# Side-chain replacements in a minibinder for CspD

The target is the bacterial cold shock-like protein CspD, a member of a family of small nucleic-acid-binding proteins. The site is a face of its β-sheet, where exposed aromatic side chains lie among charged and polar neighbors.

Target sequence: METGTVKWFNNAKGFGFICPAGGGEDIFAHYSTIQMDGYRTLKAGQKVNFSVHQGPKGNHASLIVPLEEGAKSKKSDPISS

Starting binder sequence: DIPDRMIERLERNPNATASDMAFVMINIMIAVRGDRRRARRLSRRMKRLLRRRGLYDYLMYYFDKYGRGNKDYEEWMSYFDEDN

The predicted pose of the binder on its target:
Amino acid sequence: METGTVKWFNNAKGFGFICPAGGGEDIFAHYSTIQMDGYRTLKAGQKVNFSVHQGPKGNHASLIVPLEEGAKSKKSDPISS
Amino acid sequence: DIPDRMIERLERNPNATASDMAFVMINIMIAVRGDRRRARRLSRRMKRLLRRRGLYDYLMYYFDKYGRGNKDYEEWMSYFDEDN
Repeated sequence: METGTVKWFNNAKGFGFICPAGGGEDIFAHYSTIQMDGYRTLKAGQKVNFSVHQGPKGNHASLIVPLEEGAKSKKSDPISS
Repeated sequence: DIPDRMIERLERNPNATASDMAFVMINIMIAVRGDRRRARRLSRRMKRLLRRRGLYDYLMYYFDKYGRGNKDYEEWMSYFDEDN
């Protein structure tokens, strides 16, 4: 498991990218791999734990767990489509 | 023209990442909604850039695998497949 920060996440499309804390390439993240009840969404700047899973065309994030910062309610959640 | 400017910024930025490319693709997809000629022109420019950076297969795989049935997304992706 690695720690990272969400670079951006588009809620309407259900995917985004995570920047690993150790540096390196951005990692693709889909909402279906977010481990949370009810709220399968991420926000830019949110800290997460995640696993890097090797796919046939490149790596993607799996088992994405929002850290306590991300579990807290944020009021300025922009609606983007 | 904002979509053209976004692509130009990526083209001149050697540090542009897969996430930067994907972000621009989504924004162009929304901006060219209902404008087939513009969508085709911009998709060709974007496809060439993605291939030059070695990111085309990666992004197309995950967009296709995890597409959510959004009409704009599917229409935009169809322009990429036409010239595959």

The target presents Trp8, Phe15, Phe17, Phe28, His30 and His60 on strands, with Lys7, Lys13, Asp26 and the stretch from Pro56 to Asn59 around them. The 84-residue starting binder meets this face mainly with its second and fourth helices.

None of these binders has been made or assayed, so all structures and outcomes are computed. Each design makes one or two replacements in the incumbent, the best binder up to that point.

## 1. Tyr66 to Phe

What does removing the hydroxyl with Tyr66 to Phe do? The design is superior to the start by the score and becomes the incumbent. This fourth-helix ring still lies against the target's Phe28 and His30, and now reaches His60 too. A plain hydrophobic ring probably settles more easily among these aromatic groups.

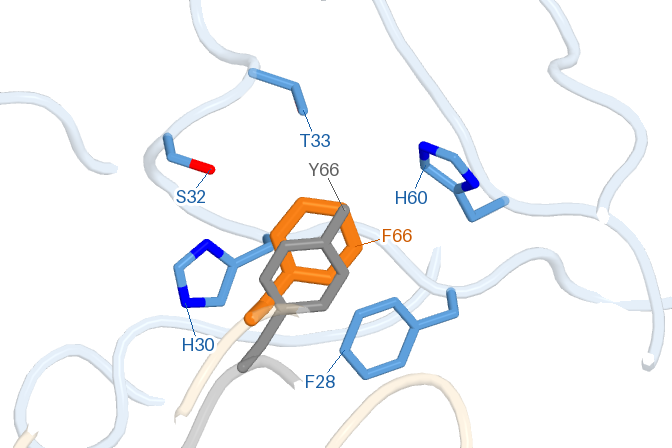
Tyr66 to Phe beside the target's Phe28, His30 and His60, with the old side chain gray, the new one orange and target residues blue. Here and below, any dashes link polar atoms that lie close in one sampled model; the description keeps to bonds found in a majority of the models.

## 2. Tyr73 to Phe

How does Tyr73 to Phe fare in the fifth helix? The calculation favors it, and it joins Phe66 in the incumbent. Both rings touch the target's Lys13 and Phe15, so the gain may lie nearby: the binder's Ala22 now reaches the target's Phe15, and its Trp76 meets Lys13.

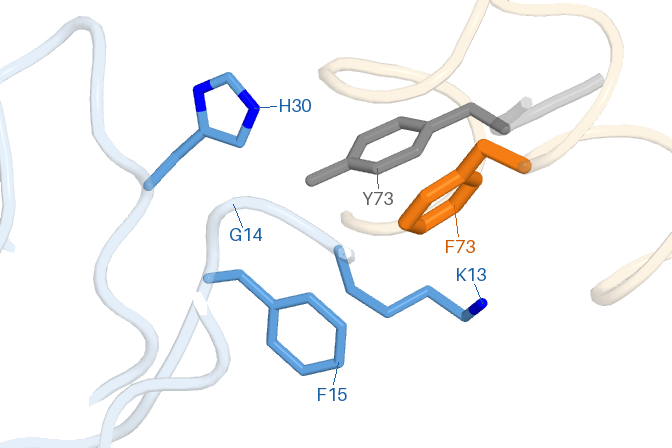
Tyr73 to Phe near the target's Lys13, Phe15 and His30.

## 3. Ile26 to Val

What follows from Ile26 to Val in the second helix? The design is expected to be a much weaker binder. In the incumbent, isoleucine spans the target's Trp8, Asn10, Lys13 and Phe15, whereas valine reaches only Phe15. The missing carbon seems to leave this hydrophobic patch underfilled.

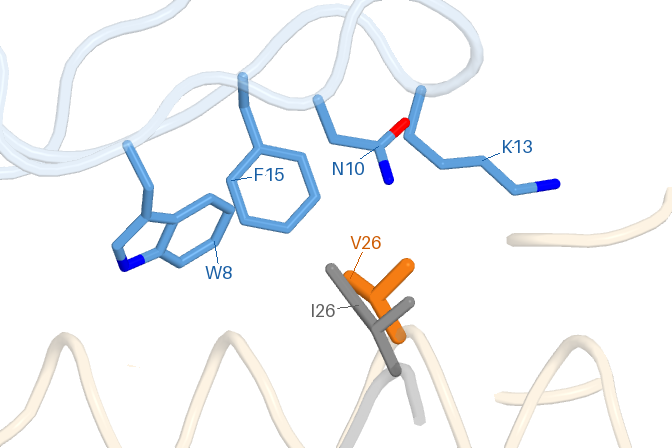
Ile26 to Val with the target's Trp8, Asn10, Lys13 and Phe15.

## 4. Phe23 to Arg and Phe66 to Tyr

How do Phe23 to Arg and Phe66 to Tyr work together? The calculation strongly disfavors the pair. Arginine keeps the contact with the target's Trp8, while tyrosine loses the incumbent's contacts with Thr33 and His60. Undoing the first design's gain plausibly contributes, but the two effects cannot be separated.

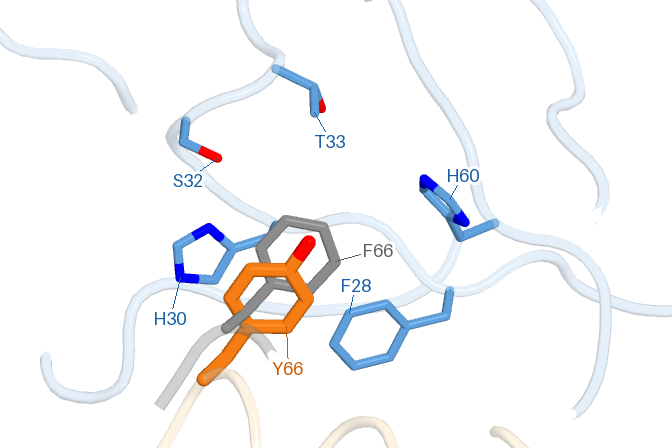
Phe66 to Tyr among the target's Phe28, His30, Thr33 and His60.

## 5. Tyr62 to Trp

What happens with the larger ring of Tyr62 to Trp? The result is far inferior by the score. This fourth-helix tyrosine rests on the target's Phe28, Gly58, Asn59 and His60, and hydrogen-bonds to His60 and the Gly58 backbone. Tryptophan touches only Phe28 and His60 and makes neither bond, perhaps because its bulk fits poorly here.

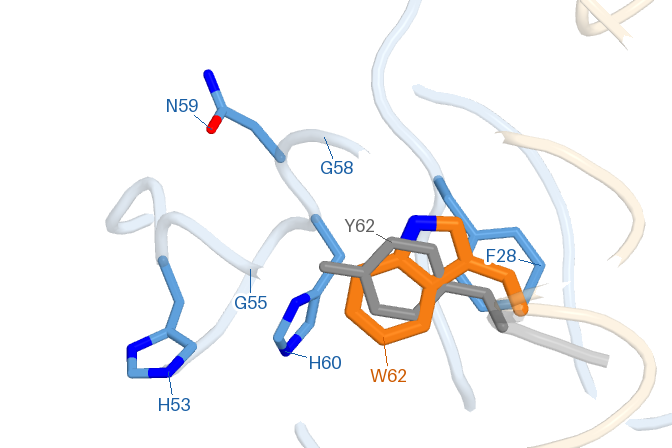
Tyr62 to Trp near the target's Phe28, Gly58, Asn59 and His60.

## 6. Ala18 to Leu

What is the effect of Ala18 to Leu in the second helix? A much weaker binder is predicted. Leucine touches the target's Phe17, as alanine does, and finds no new partner. The binder's Ala22 loses the target's Phe15 and its Ile26 loses Asn10, suggesting that the extra bulk shifts the helix.

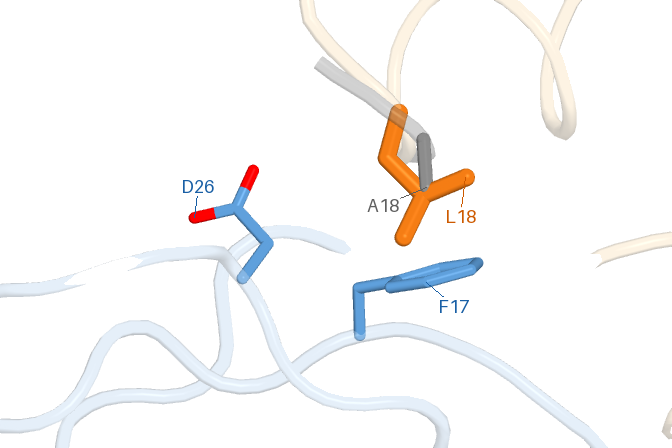
Ala18 to Leu beside the target's Phe17 and Asp26.

## 7. Ser19 to Gln

Where does Ser19 to Gln leave the design? It falls far below the incumbent by the score. The second-helix serine hydrogen-bonds to the target's Lys7 and Asp26, sits against Phe17, and bonds through its backbone to Trp8. With glutamine, no reliable binding arrangement emerges; the longer side chain may not fit this close network.

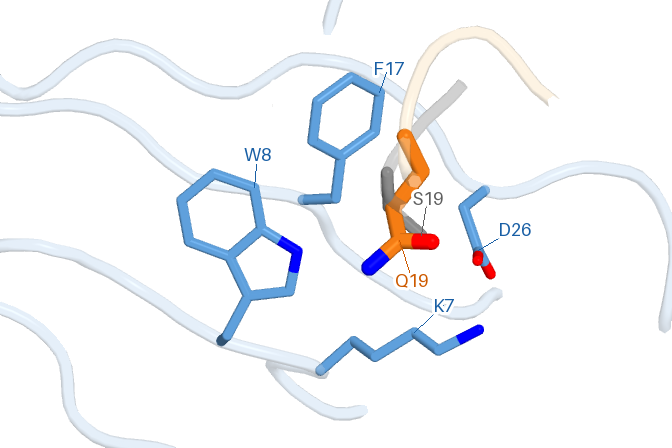
Ser19 to Gln with the target's Lys7, Trp8, Phe17 and Asp26.

## 8. Tyr58 to Phe and Leu59 to Ala

What comes of pairing Tyr58 to Phe with Leu59 to Ala in the fourth helix? The design is heavily disfavored by the calculation. Tyrosine hydrogen-bonds to the target's backbone at Phe28 and Asn59; phenylalanine touches Phe17 and Gly58 but has no hydroxyl for those bonds. Alanine also gives up leucine's glancing contact with Phe17. The lost bonds are a likely cause, though neither replacement is isolated.

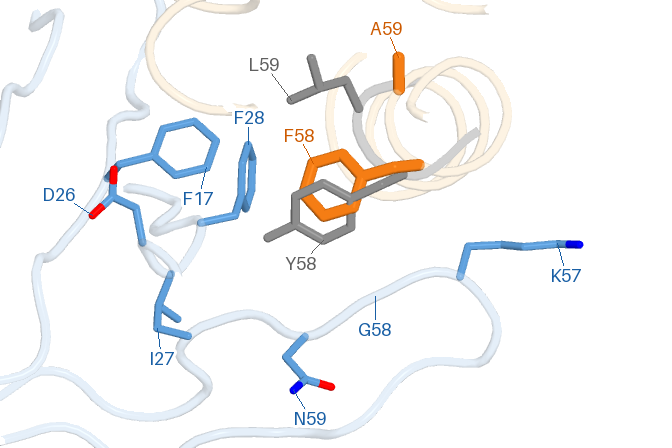
Tyr58 to Phe and Leu59 to Ala near the target's Phe17, Phe28, Gly58 and Asn59.

## 9. Ala22 to Ser

How does the interface respond to Ala22 to Ser? Predicted binding is much weaker. Alanine's methyl group, on the second helix, nestles among the target's Trp8, Phe15 and Phe17, and serine loses Phe15. A hydroxyl with no hydrogen-bond partner on the target is probably costly to bury among these rings.

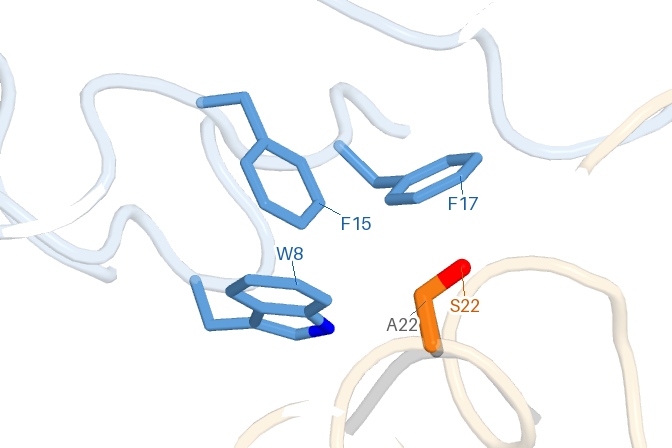
Ala22 to Ser among the target's Trp8, Phe15 and Phe17.

## 10. Tyr58 to Thr

What about Tyr58 to Thr, which carries the hydroxyl on a shorter side chain? It is far inferior by the score. Threonine bonds to the target's backbone at Lys57 instead of Phe28 and Asn59, and the binder's Tyr62 also loses its hydrogen bonds. The hydroxyl apparently needs tyrosine's reach.

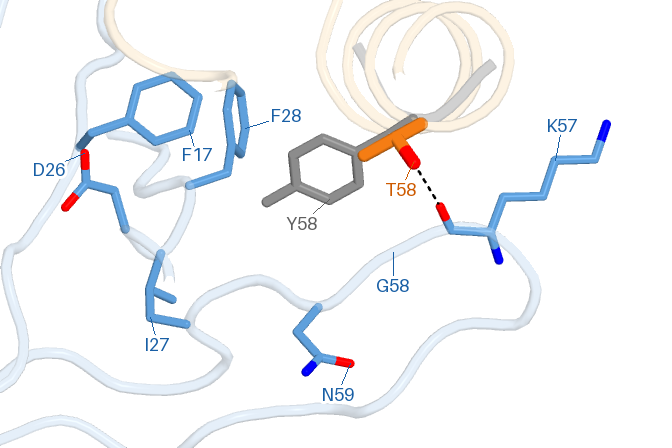
Tyr58 to Thr near the target's Phe28, Lys57 and Asn59.

## 11. Tyr58 to Asp

How does the negative charge of Tyr58 to Asp fare? The calculation strongly disfavors it and finds no dependable placement for the binder. Aspartate lacks tyrosine's length and ring, and normally cannot donate a hydrogen bond, so it probably cannot reproduce the links to the target's backbone.

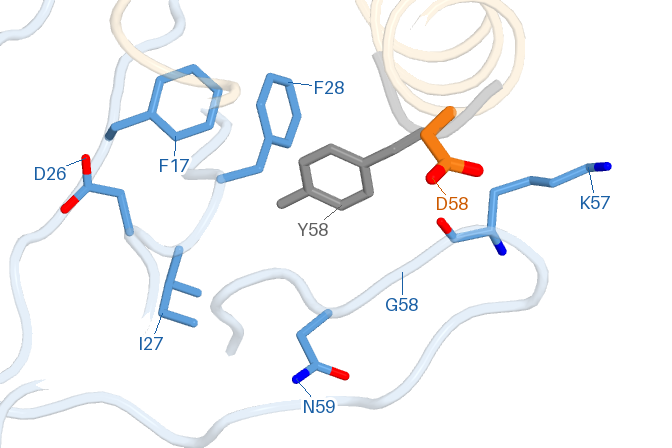
Tyr58 to Asp with the target's Asp26, Phe28 and Asn59.

## 12. Tyr62 to His

What does the smaller, polar ring of Tyr62 to His do? This design is expected to bind much more weakly. Histidine still touches the target's Phe28, Gly58 and His60, but loses Asn59 and both of tyrosine's hydrogen bonds. It may occupy the space without placing its polar atoms usefully.

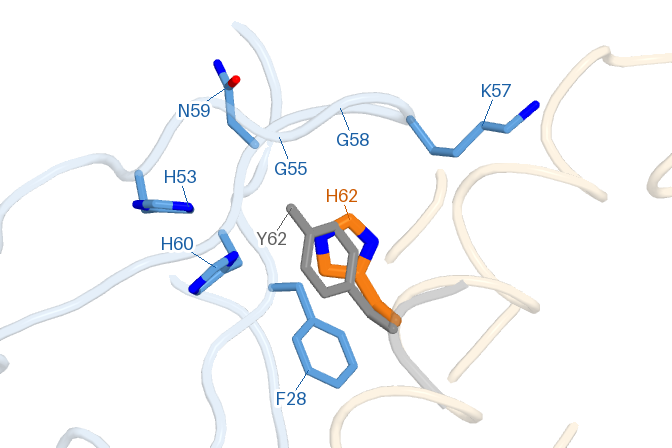
Tyr62 to His beside the target's Phe28, Gly58 and His60.

## 13. Lys65 to Ile and Trp76 to Tyr

What results from Lys65 to Ile together with Trp76 to Tyr? The pair is far inferior by the score. The fourth-helix lysine only grazes the target's His60, while the fifth-helix tryptophan covers Lys13 and Phe15. Neither new residue keeps a stable target contact. Losing the broad indole ring looks the greater cost, but it is not tested alone.

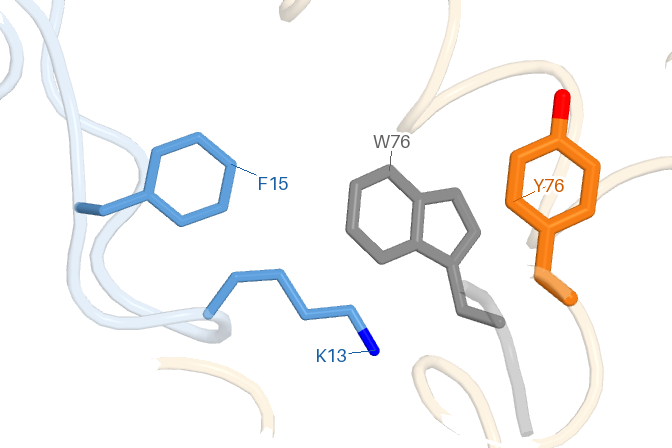
Trp76 to Tyr near the target's Lys13 and Phe15.

## 14. Asp20 to Glu and Phe66 to Met

How do Asp20 to Glu and Phe66 to Met compare with the incumbent? Together they are strongly disfavored by the calculation. The second-helix aspartate forms a salt bridge with the target's Lys7, which the longer glutamate merely brushes. Methionine keeps Phe28 and His30 and adds Phe15, but loses Thr33 and His60. Either replacement, or both, could be responsible.

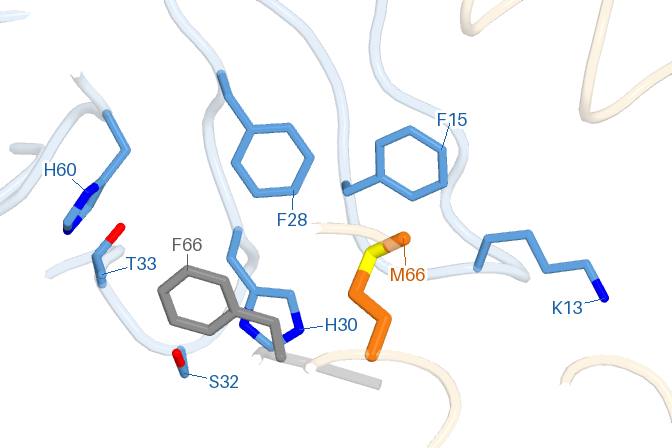
Phe66 to Met among the target's Phe15, Phe28, His30 and His60.

## 15. Ser19 to Asn

What does Ser19 to Asn yield? The design is expected to be a far weaker binder. Asparagine hydrogen-bonds to the target's Trp8 and Asp26 but loses Lys7, and the binder's Asp20 loses its salt bridge to that lysine. As with glutamine, an amide seems too large for serine's place.

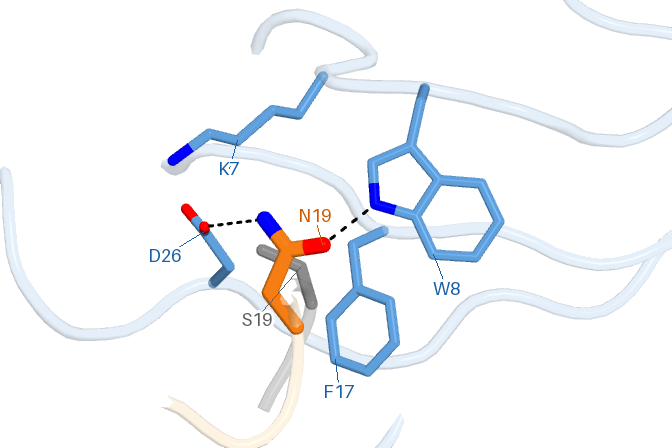
Ser19 to Asn with the target's Lys7, Trp8, Phe17 and Asp26.

## 16. Phe66 to Arg

What is the outcome of Phe66 to Arg? By the score, it is greatly inferior. Arginine holds none of phenylalanine's target contacts. The binder's Arg68 instead meets the target's Asn11, Gly14 and Tyr31, suggesting a rearranged interface. A flexible, charged side chain appears ill suited to the patch around the target's Phe28.

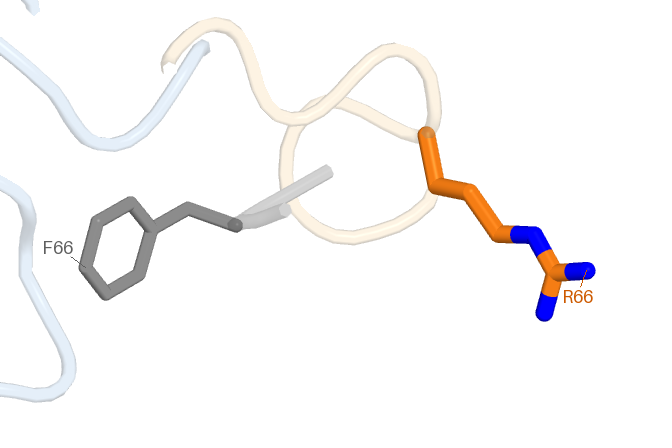
Phe66 to Arg, with the old binder laid onto the new pose and no target residue near enough to draw.

## 17. Phe23 to Leu and Asp57 to Ser

How do Phe23 to Leu and Asp57 to Ser perform? The calculation puts them far below the incumbent. Leucine still touches the target's Trp8, while serine, in the fourth helix, nearly loses aspartate's contact with Lys57. Poorer packing without a ring or the loss of charge attraction could explain this; the pair cannot show which.

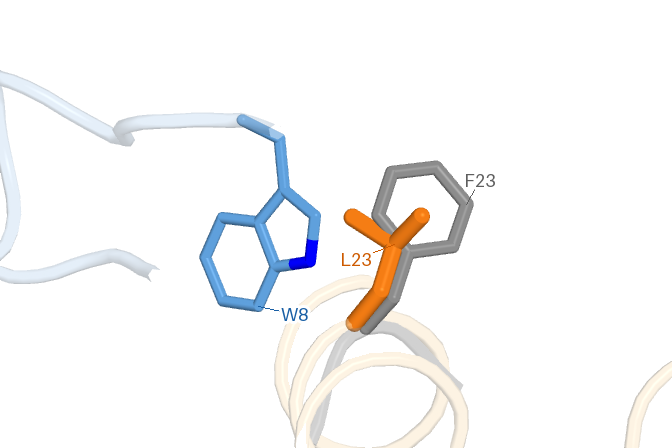
Phe23 to Leu beside the target's Trp8.

## 18. Tyr62 to Phe

What does removing the hydroxyl with Tyr62 to Phe do? Much weaker binding is predicted. The ring keeps its packing partners but loses the hydrogen bonds to the target's Gly58 and His60, and the binder's Tyr58 loses its bond to the Phe28 backbone. A ring here seems to pay off only when it also makes tyrosine's polar contacts.

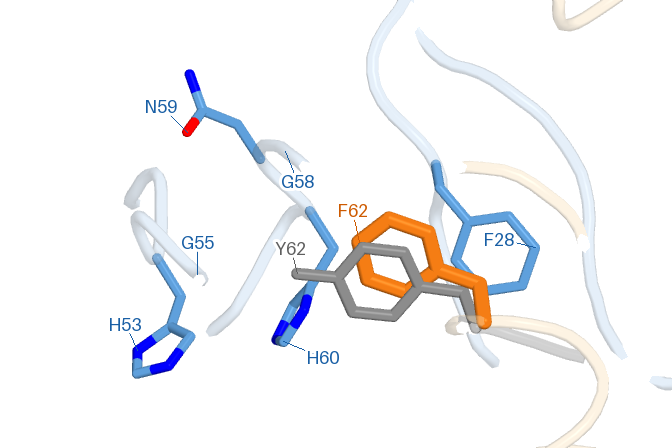
Tyr62 to Phe near the target's Phe28, Gly58, Asn59 and His60.

## 19. Phe23 to Tyr and Tyr62 to Gln

What happens when Phe23 to Tyr accompanies Tyr62 to Gln? The design is favored by the calculation and becomes the incumbent. The new tyrosine rests on the target's Trp8, as phenylalanine does. Glutamine touches only Phe28, giving up the old hydrogen bonds, so those bonds are not indispensable. The contacts do not explain the gain, and neither replacement can be credited alone.

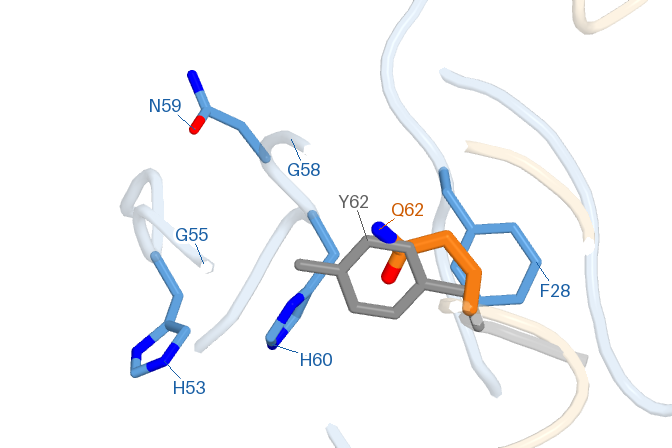
Tyr62 to Gln with the target's Phe28, Gly58, Asn59 and His60.

## What CspD wants from a binder

The best design overall carries Phe23 to Tyr, Tyr62 to Gln, Tyr66 to Phe and Tyr73 to Phe. It is far superior to the start by the score, and its interface is predicted with confidence.

Final binder sequence: DIPDRMIERLERNPNATASDMAYVMINIMIAVRGDRRRARRLSRRMKRLLRRRGLYDYLMYQFDKFGRGNKDFEEWMSYFDEDN

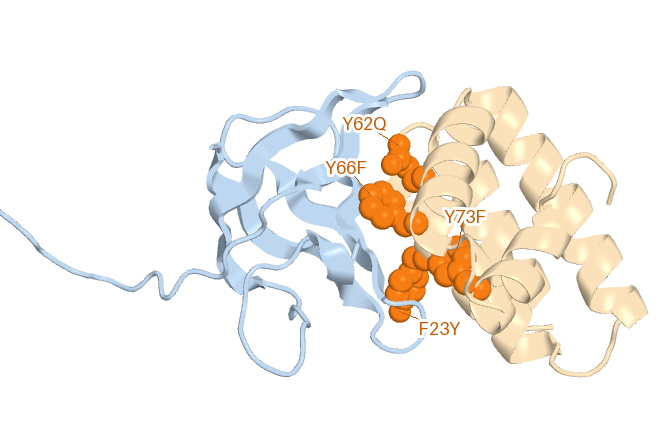
The final complex, with the target pale blue, the binder pale orange and the side chains that differ from the start as orange spheres.

On the binder's second helix, the predictions favor close fit: Ala18 against the target's Phe17, Ala22 among its aromatic rings, and Ile26 reaching from Trp8 to Phe15. The binder's small Ser19, supported by Thr17 and Asp20, serves the polar patch at the target's Lys7 and Asp26. An aromatic residue at binder position 23 is present in every favored design, although that position is never varied alone.

On the fourth and fifth helices, the predictions favor Tyr58 for bonding to the target's backbone, Phe66 against its Phe28 and histidines, and Phe73 against its Lys13 and Phe15, where the binder's Trp76 also lies. Position 62 is less settled: tyrosine is preferred to the other rings tried, yet glutamine is favored in company with Tyr23.

The calculations argue against extra bulk at binder positions 18 and 19, a hydroxyl at 22, shorter side chains at 26 and 58, and a positive charge at 66. They favor judging each tyrosine hydroxyl by its surroundings, keeping it at 58, where it bonds to the target, and removing it at 66 and 73, where the ring only packs.